# Nanobody mutations at a spore coat protein interface

The target is a spore coat protein, or possibly one domain of it: MRRKQFPDRTDWLSFFETWPDEGFERDMPIEYQDLTFRFENEEERFVVTMSLGVQEFSLKAIRKKDASVLGVYAFKTVRHVEIKKDRQHQKELLILLDGVERFVITIEITFLPSFCIMVKEHFSGE

The starting nanobody (VHH) is: EVKLVESGGGLVQPGGSLRLSCAASGRISSILVTGWYRQTPGKQRDLVAGVSNDGDHDYGDSVKGRFTISRDNTKNTVYLQMNSLKPEDTAVYYCAAHSFDLRGGDKYTYWGQGTQVTVSS

A model of the two together, with the target as the first chain:
Amino acid sequence: MRRKQFPDRTDWLSFFETWPDEGFERDMPIEYQDLTFRFENEEERFVVTMSLGVQEFSLKAIRKKDASVLGVYAFKTVRHVEIKKDRQHQKELLILLDGVERFVITIEITFLPSFCIMVKEHFSGE
Amino acid sequence: EVKLVESGGGLVQPGGSLRLSCAASGRISSILVTGWYRQTPGKQRDLVAGVSNDGDHDYGDSVKGRFTISRDNTKNTVYLQMNSLKPEDTAVYYCAAHSFDLRGGDKYTYWGQGTQVTVSS
């Protein structure tokens, strides 16, 4: 059984608990839309931009205390996005990128309880 | 920038063994996978074996069970132990480091100079 390549409209609204900046067409597949979500946890503010039809996903993380930029991350060749956790105190994404040859790159992003981002590379398949 | 230095190639009889080494220097913290590729004249490079920084391995079908890749993190060196060598293993063997820059999302591949392995009677 095949799982969704990308979370749909309802999934993203539940995960980010907010509407994106401009346009979120009900009748258009998610990958045809360019979306920017602005949201936060207790200590950080995030700007997530996705253009999944062109396989792009980006994240800007900002510390609320002093507005300093913790990081700007831009991912290309996004093959798959999975919401790993969507709970009151746990929000986590997995992003799968193309690697080289038979490898794939996974990006694991935690937004709740606090910001963490990890990168790993694995062999695709078995 | 990452620099890779290969060693260990040479001439060996069928059934023999060789051990290749690939030492990495420079910006090694960005490397996710180090691997060995081989190339015969007129053909493209083929993956022989790869190892990720968290220990995952992969092998080309023609070398499974005969070749073993391993990593020494204290020396930033990756080894390819080649056993039961056959004439068809004759090729130039290249070490490659596949890196990923998390901030920019950029992928880079760094290549060594190549080392000749010849399996002949």
């Amino acid at each position: 059984m095949r799982r969704k390549q990308f979370p749909d409209r309802t999934d993203w609204l539940s995960f980010f608990e907010t509407w994106p900046d401009e346009g979120f067409e009900r009748d258009m597949p998610i990958e045809y839309q360019d979306l920017t979500f602005r949201f936060e946890n207790e200590e950080e503010r995030f700007v997530v931009t996705m253009s999944l039809g062109v396989q792009e996903f980006s994240l800007k993380a900002i510390r609320k205390k002093d507005a300093s930029v913790l990081g700007v991350y831009a991912f290309k060749t996004v093959r798959h996005v999975e919401i790993k956790k969507d709970r009151q105190h746990q929000k986590e994404l997995l992003i799968l990128l193309d690697g080289v040859e038979r490898f794939v790159i996974t990006i694991e992003i935690t937004f709740l309880p606090s910001f963490c981002i990890m990168v790993k590379e694995h062999f695709s398949g078995e | 920038e990452v620099k890779l230095v290969e060693s260990g190639g040479g001439l060996v009889q069928p059934g023999g063994s060789l051990r290749l080494s690939c030492a990495a220097s420079g910006r090694i913290s960005s490397i996710l996978v180090t691997g060995w590729y081989r190339q015969t004249p007129g053909k493209q490079r083929d993956l022989v074996a790869g190892v990720s920084n968290d220990g995952d391995h992969d092998y080309g079908d023609s070398v499974k069970g005969r070749f073993t890749i391993s990593r020494d993190n204290t020396k930033n060196t990756v080894y390819l132990q080649m056993n039961s060598l056959k004439p068809e293993d004759t090729a130039v063997y290249y070490c490659a480091a596949h890196s990923f820059d998390l901030r920019g999302g950029d992928k880079y591949t760094y290549w060594g100079q190549g080392t000749q392995v010849t399996v002949s009677s």

The site combines hydrophobic strand residues of the target, including Phe103, Ile105, Val119 and Phe123, with charged ones such as Arg102, Lys120 and Glu121. The nanobody reaches it with all three binding loops, CDR1, CDR2 and CDR3. Residues are numbered sequentially along each chain, not by an antibody scheme. All structures and binding effects here are predicted, and none is measured.

## Round 1: His57Met + His98Met

What happens when methionine replaces a histidine in both CDR2 and CDR3? The variant ranks worse than the start. Binder His57 only grazes target Phe123, while His98 rests against target Val100. The variant has no reliable pose, and the two effects cannot be separated.

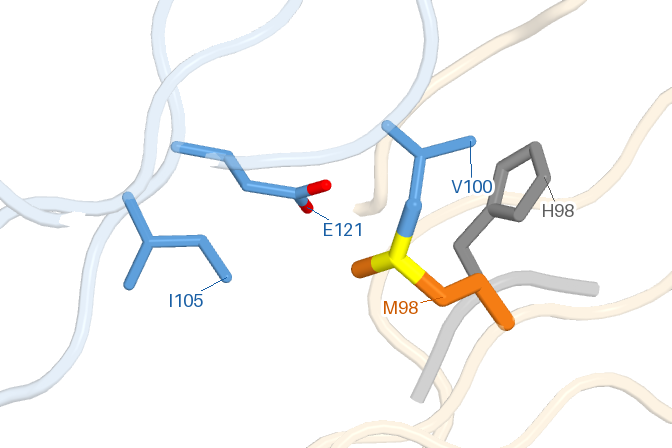
His98Met near target Val100, Ile105 and Glu121, with the old side chain gray, the new one orange and target residues blue. In every panel, a dashed line is a polar contact in that particular model; the text follows the consensus of the predictions, so the two can differ.

## Round 2: Gly105Val

How does valine fare at CDR3 position 105? Predicted binding is reduced. Binder Gly105 makes a backbone-to-backbone hydrogen bond with target Ala74. A branched side chain may hinder that close approach, though the variant's placement is uncertain.

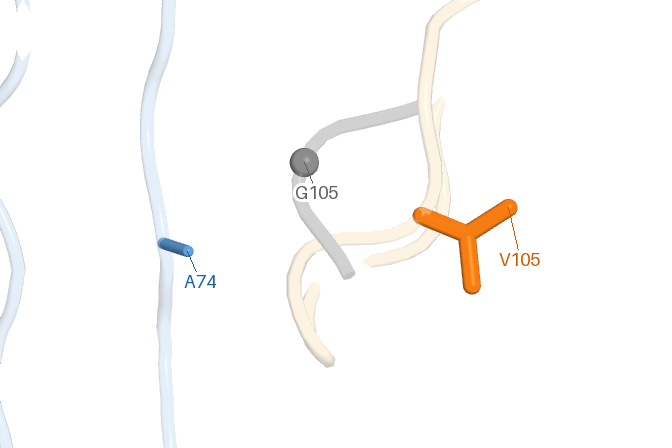
Gly105Val laid onto the earlier pose, beside target Ala74.

## Round 3: Val33Phe

What does an aromatic ring do at CDR1 position 33? It ranks worse. The valine contacts target Phe103 and Glu121, and no dependable pose emerges with phenylalanine, which may be too bulky or rigid here.

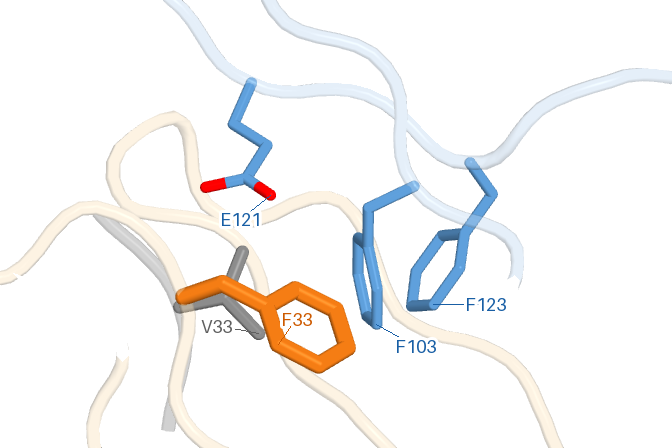
Val33Phe laid onto the earlier pose, with target Phe103, Glu121 and Phe123.

## Round 4: Val33Leu

And leucine at the same position? It ranks better and becomes the best design so far. Leucine keeps valine's contacts and also reaches target Phe123, suggesting that its extra length fits. Elsewhere, binder Asp54 gains a salt bridge to target Lys120, and binder His98 gains contact with target Phe103 and a hydrogen bond to Glu121.

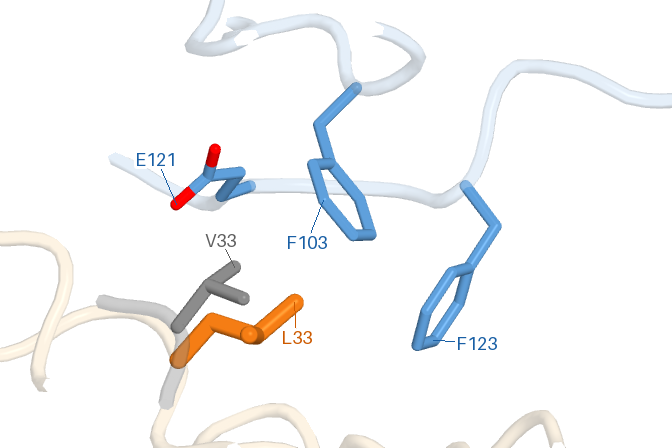
Val33Leu with target Phe103, Glu121 and Phe123.

## Round 5: Asp54Lys

What follows a charge reversal in CDR2? Predicted binding is greatly reduced, and the pose becomes uncertain. Binder Asp54 pairs with target Lys120, so a lysine probably turns attraction into repulsion.

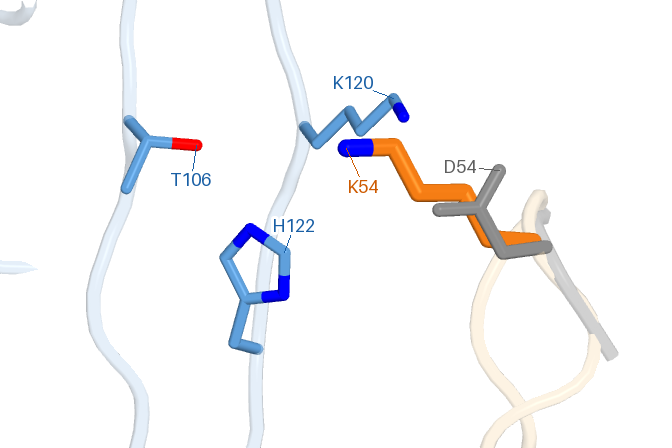
Asp54Lys laid onto the earlier pose, with target Thr106, Lys120 and His122.

## Round 6: Phe100Leu

How does a smaller hydrophobic residue fare at CDR3 position 100? It is expected to enhance affinity and is carried forward. Phenylalanine lies against target Leu97, Ile105, Ile107 and Val119, which leucine only brushes.

The benefit may come from the nanobody settling differently. Its Leu33 now reaches target Val100, and its framework residues Tyr37 and Leu47 meet target Glu101, the tyrosine through a hydrogen bond. Binder His98 and Leu102 give up some contacts.

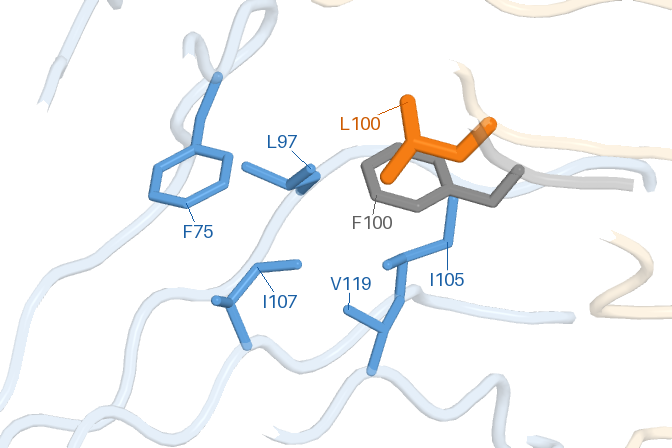
Phe100Leu with target Phe75, Leu97, Ile105, Ile107 and Val119.

## Round 7: Gly50Ser + Asp106Leu

What about serine in CDR2 with leucine in CDR3? The pair ranks far worse. Binder Gly50 skims target Phe103, and Asp106 forms a salt bridge with target Lys76. Crowding or the lost charge could be responsible, but there is no trustworthy pose to inspect.

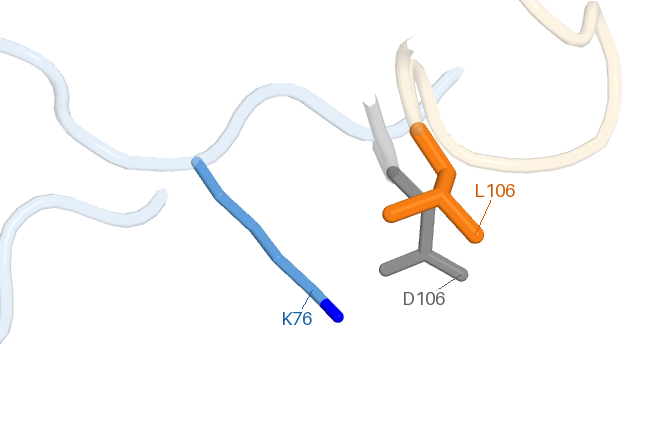
Asp106Leu laid onto the earlier pose, beside target Lys76.

## Round 8: Leu102Ile + Lys107Ile

How does CDR3 respond to two isoleucines? Predicted binding is sharply reduced. Binder Leu102 contacts target Tyr73, Phe75 and Val119 and pairs backbones with Ala74. Binder Lys107 hydrogen-bonds to target Thr77 and the Asp98 backbone, which an isoleucine side chain cannot do. The new pose is unresolved, and either mutation may contribute.

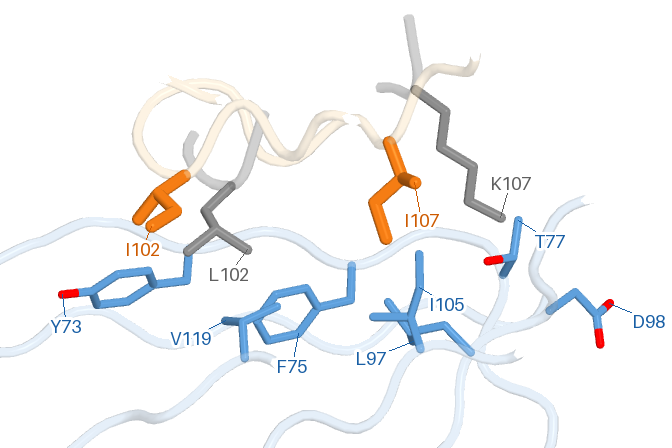
Leu102Ile + Lys107Ile with target Tyr73, Phe75, Thr77, Asp98 and Val119.

## Round 9: Arg103Phe

What changes with phenylalanine at CDR3 position 103? Predicted binding is about unchanged, so arginine stays. It lightly touches target Val72 and Ala74, while the ring sits more fully against Val72 without evident benefit.

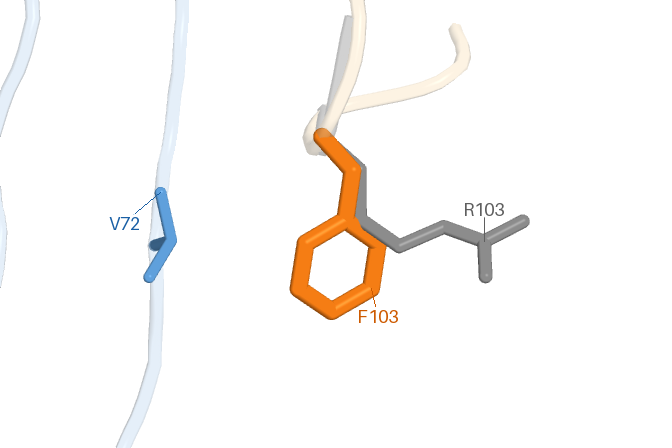
Arg103Phe beside target Val72.

## Round 10: His98Lys

How does lysine compare with histidine at CDR3 position 98? It ranks far worse. Binder His98 leans on target Val100, while the variant cannot be placed with confidence. A charge beside this nonpolar residue may be costly, or the ring's shape may matter.

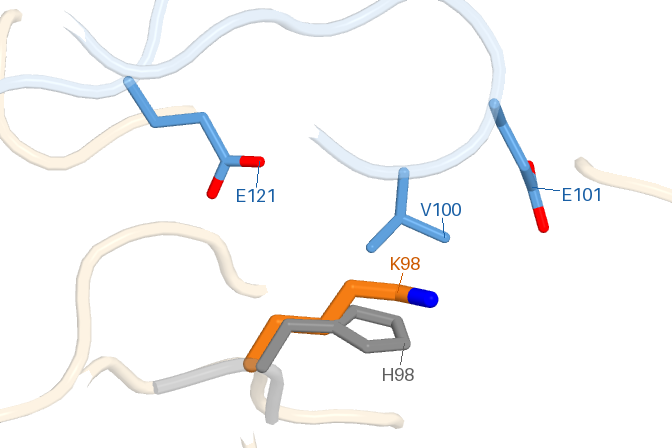
His98Lys with target Val100, Glu101 and Glu121.

## Round 11: Leu33Ile

What does leucine's isomer do at position 33? It is expected to reduce affinity substantially. Leucine touches target Val100, Phe103 and Glu121, whereas isoleucine keeps only Phe103. Binder Ser52 and Asn53 lose hydrogen bonds to the target backbone, and binder Asp54 approaches the like-charged target Glu121. Branching nearer the backbone may shift the fit of CDR2, outweighing a hydrogen bond gained between binder Tyr59 and target Arg102.

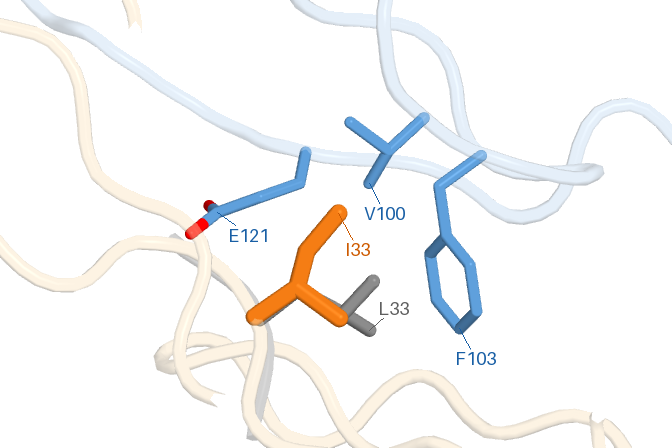
Leu33Ile with target Val100, Phe103 and Glu121.

## Round 12: Tyr59Phe

What happens without the hydroxyl at CDR2 position 59? The design ranks about the same, and tyrosine is kept. Both rings make only glancing contact with target Arg102, so the hydroxyl appears to add little.

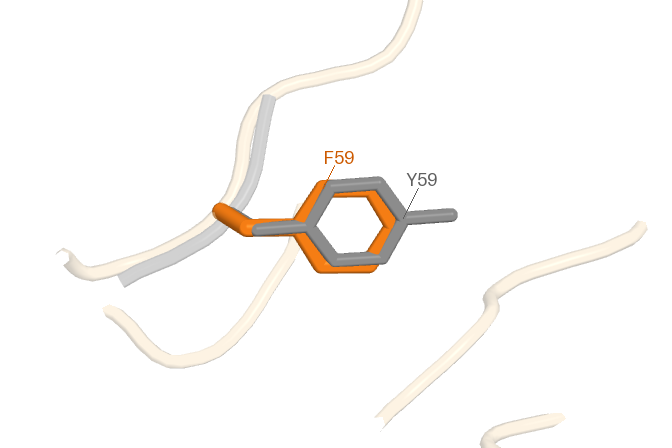
Tyr59Phe, with no target residue near enough to draw.

## Round 13: Leu33Arg + Lys107His

How do arginine in CDR1 and histidine in CDR3 fare together? Predicted binding is improved, making this the best design so far. Like leucine, binder Arg33 lies against target Phe103 and Glu121, but it adds salt bridges to Glu101 and Glu121 and a hydrogen bond to the Val100 backbone.

Binder His107 trades lysine's hydrogen bonds for contact with target Gly99 and Val100. The new charge pairing is a plausible source of the gain, but this round isolates neither mutation.

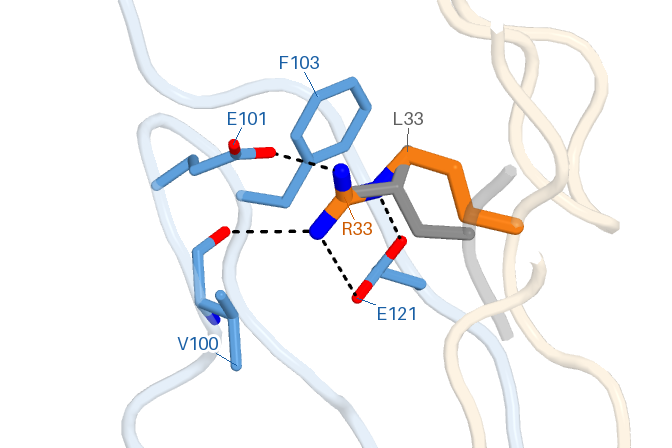
Leu33Arg with target Val100, Glu101, Phe103 and Glu121.

## Round 14: Arg33Val

What if position 33 returns to valine? The variant ranks far worse and has no well-defined pose. Valine cannot form arginine's salt bridges to target Glu101 and Glu121, which supports the idea that reach and positive charge both help.

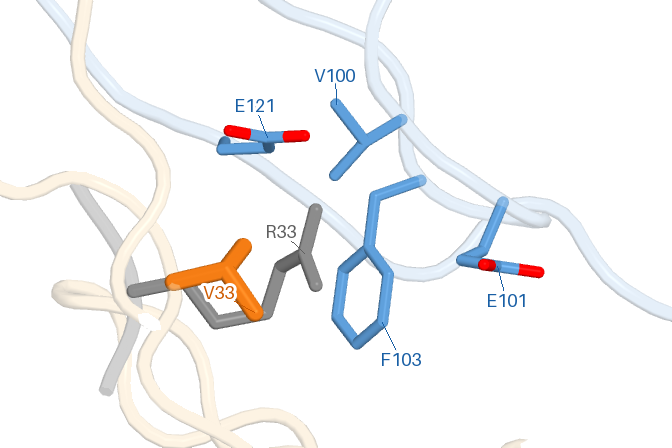
Arg33Val with target Val100, Glu101, Phe103 and Glu121.

## Round 15: Asn53Glu + Asp58Val

What if CDR2 gains one acid and loses another? Predicted binding is strongly reduced. Binder Asn53 hydrogen-bonds to the target backbone at Val119 and Glu121, while binder Asp58 pairs with target Arg102 and touches Phe103 and Phe123. Glutamate lacks asparagine's donor group and valine has no charge, so either could matter. The new contacts are unclear.

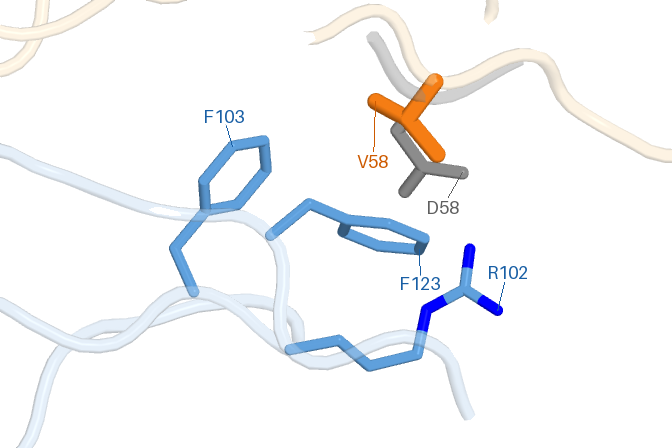
Asp58Val with target Arg102, Phe103 and Phe123.

## Round 16: Gly104Thr + His107Lys

How does CDR3 fare with a new threonine and its lysine restored? It ranks better, and both mutations are kept. Binder Lys107 exchanges histidine's contacts for hydrogen bonds to target Thr77 and the Asp98 backbone. Binder Thr104 loses glycine's backbone hydrogen bond to target Lys76 and only brushes that residue and Ala74. The contacts point toward lysine, though neither mutation is tested alone.

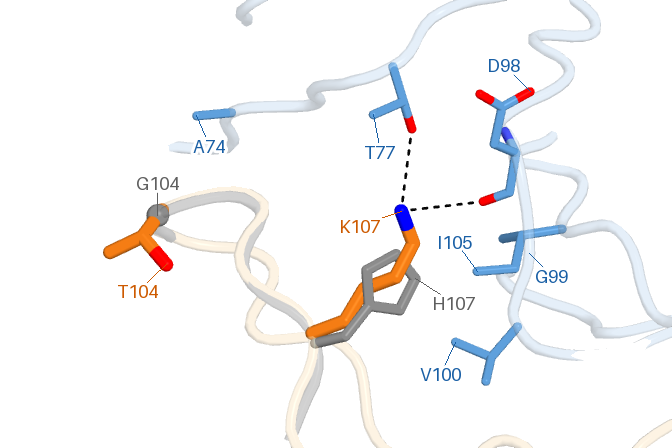
Gly104Thr + His107Lys with target Ala74, Thr77, Asp98, Gly99 and Val100.

## Round 17: Leu32Thr + Asp54Arg

What do threonine in CDR1 and arginine in CDR2 do together? They are expected to reduce affinity greatly. Binder Leu32 covers target Ile105, Val119 and Glu121, and binder Asp54 bonds to target Lys120 and His122. Lost hydrophobic contact and charge repulsion are both plausible, with no convincing pose to distinguish them.

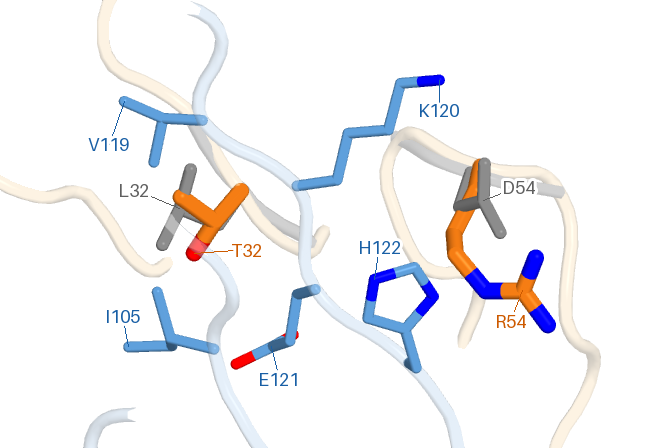
Leu32Thr + Asp54Arg laid onto the earlier pose, with target Ile105, Val119, Lys120, Glu121 and His122.

## Round 18: Asp56Leu

How does leucine fare at CDR2 position 56? It ranks far worse. Aspartate touches target Phe123 and hydrogen-bonds to its backbone, whereas leucine finds no lasting contact. Binder Arg33 also loses its salt bridges and hydrogen bond, so the disruption appears to spread, despite some added CDR3 contacts.

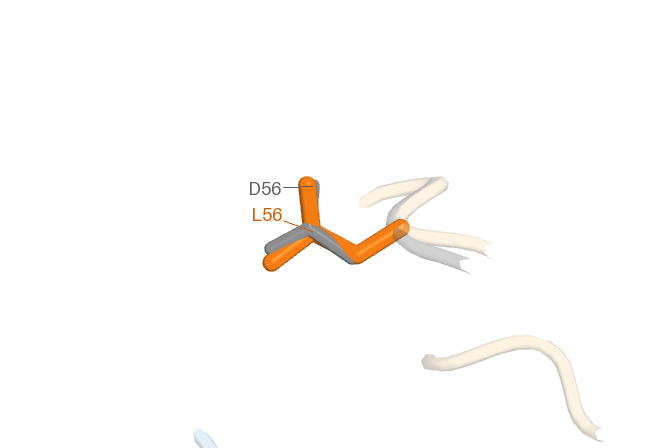
Asp56Leu, with the old binder laid onto the new pose and no target residue near enough to draw.

## The resulting design

The best design overall comes from round 16. It carries Val33Arg + Phe100Leu + Gly104Thr and ranks far better than the start.

Its sequence is: EVKLVESGGGLVQPGGSLRLSCAASGRISSILRTGWYRQTPGKQRDLVAGVSNDGDHDYGDSVKGRFTISRDNTKNTVYLQMNSLKPEDTAVYYCAAHSLDLRTGDKYTYWGQGTQVTVSS

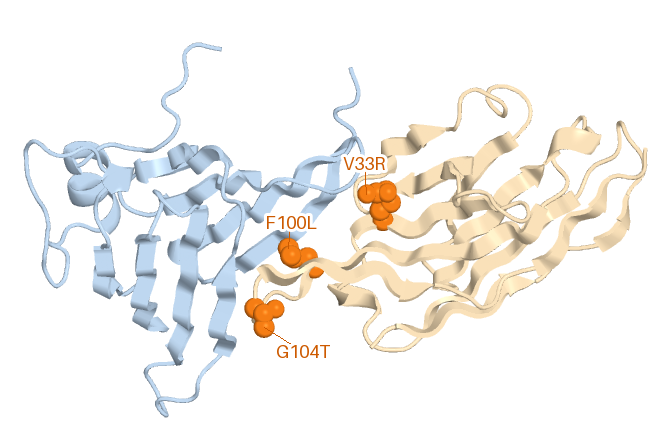
The final complex, with the target pale blue, the binder pale orange and side chains that differ from the start as orange spheres.

## What this target wants from a binder

In CDR1, the predictions favor a long, positive side chain at position 33, where arginine spans target Glu101 and Glu121. Hydrophobic Leu32 beside it covers target Ile105 and Val119, and framework Tyr37 hydrogen-bonds to target Glu101.

In CDR2, they favor acids: Asp54 for target Lys120, Asp56 for the target Phe123 backbone, and probably Asp58 for target Arg102. The binder's small polar Ser52 and Asn53 bond to the target backbone.

In CDR3, they favor leucine over phenylalanine at 100, histidine over lysine at 98, and glycine at 105, which joins Leu102 in backbone pairing with target Ala74. Binder Asp106 and Lys107 supply polar contacts to the target's loops, although both are changed only alongside other mutations.

The predictions argue against valine, isoleucine or phenylalanine at binder position 33, positive charge at 54, and hydrophobic replacements for the bonded aspartates. Binder positions 59 and 103 accept phenylalanine with little predicted effect.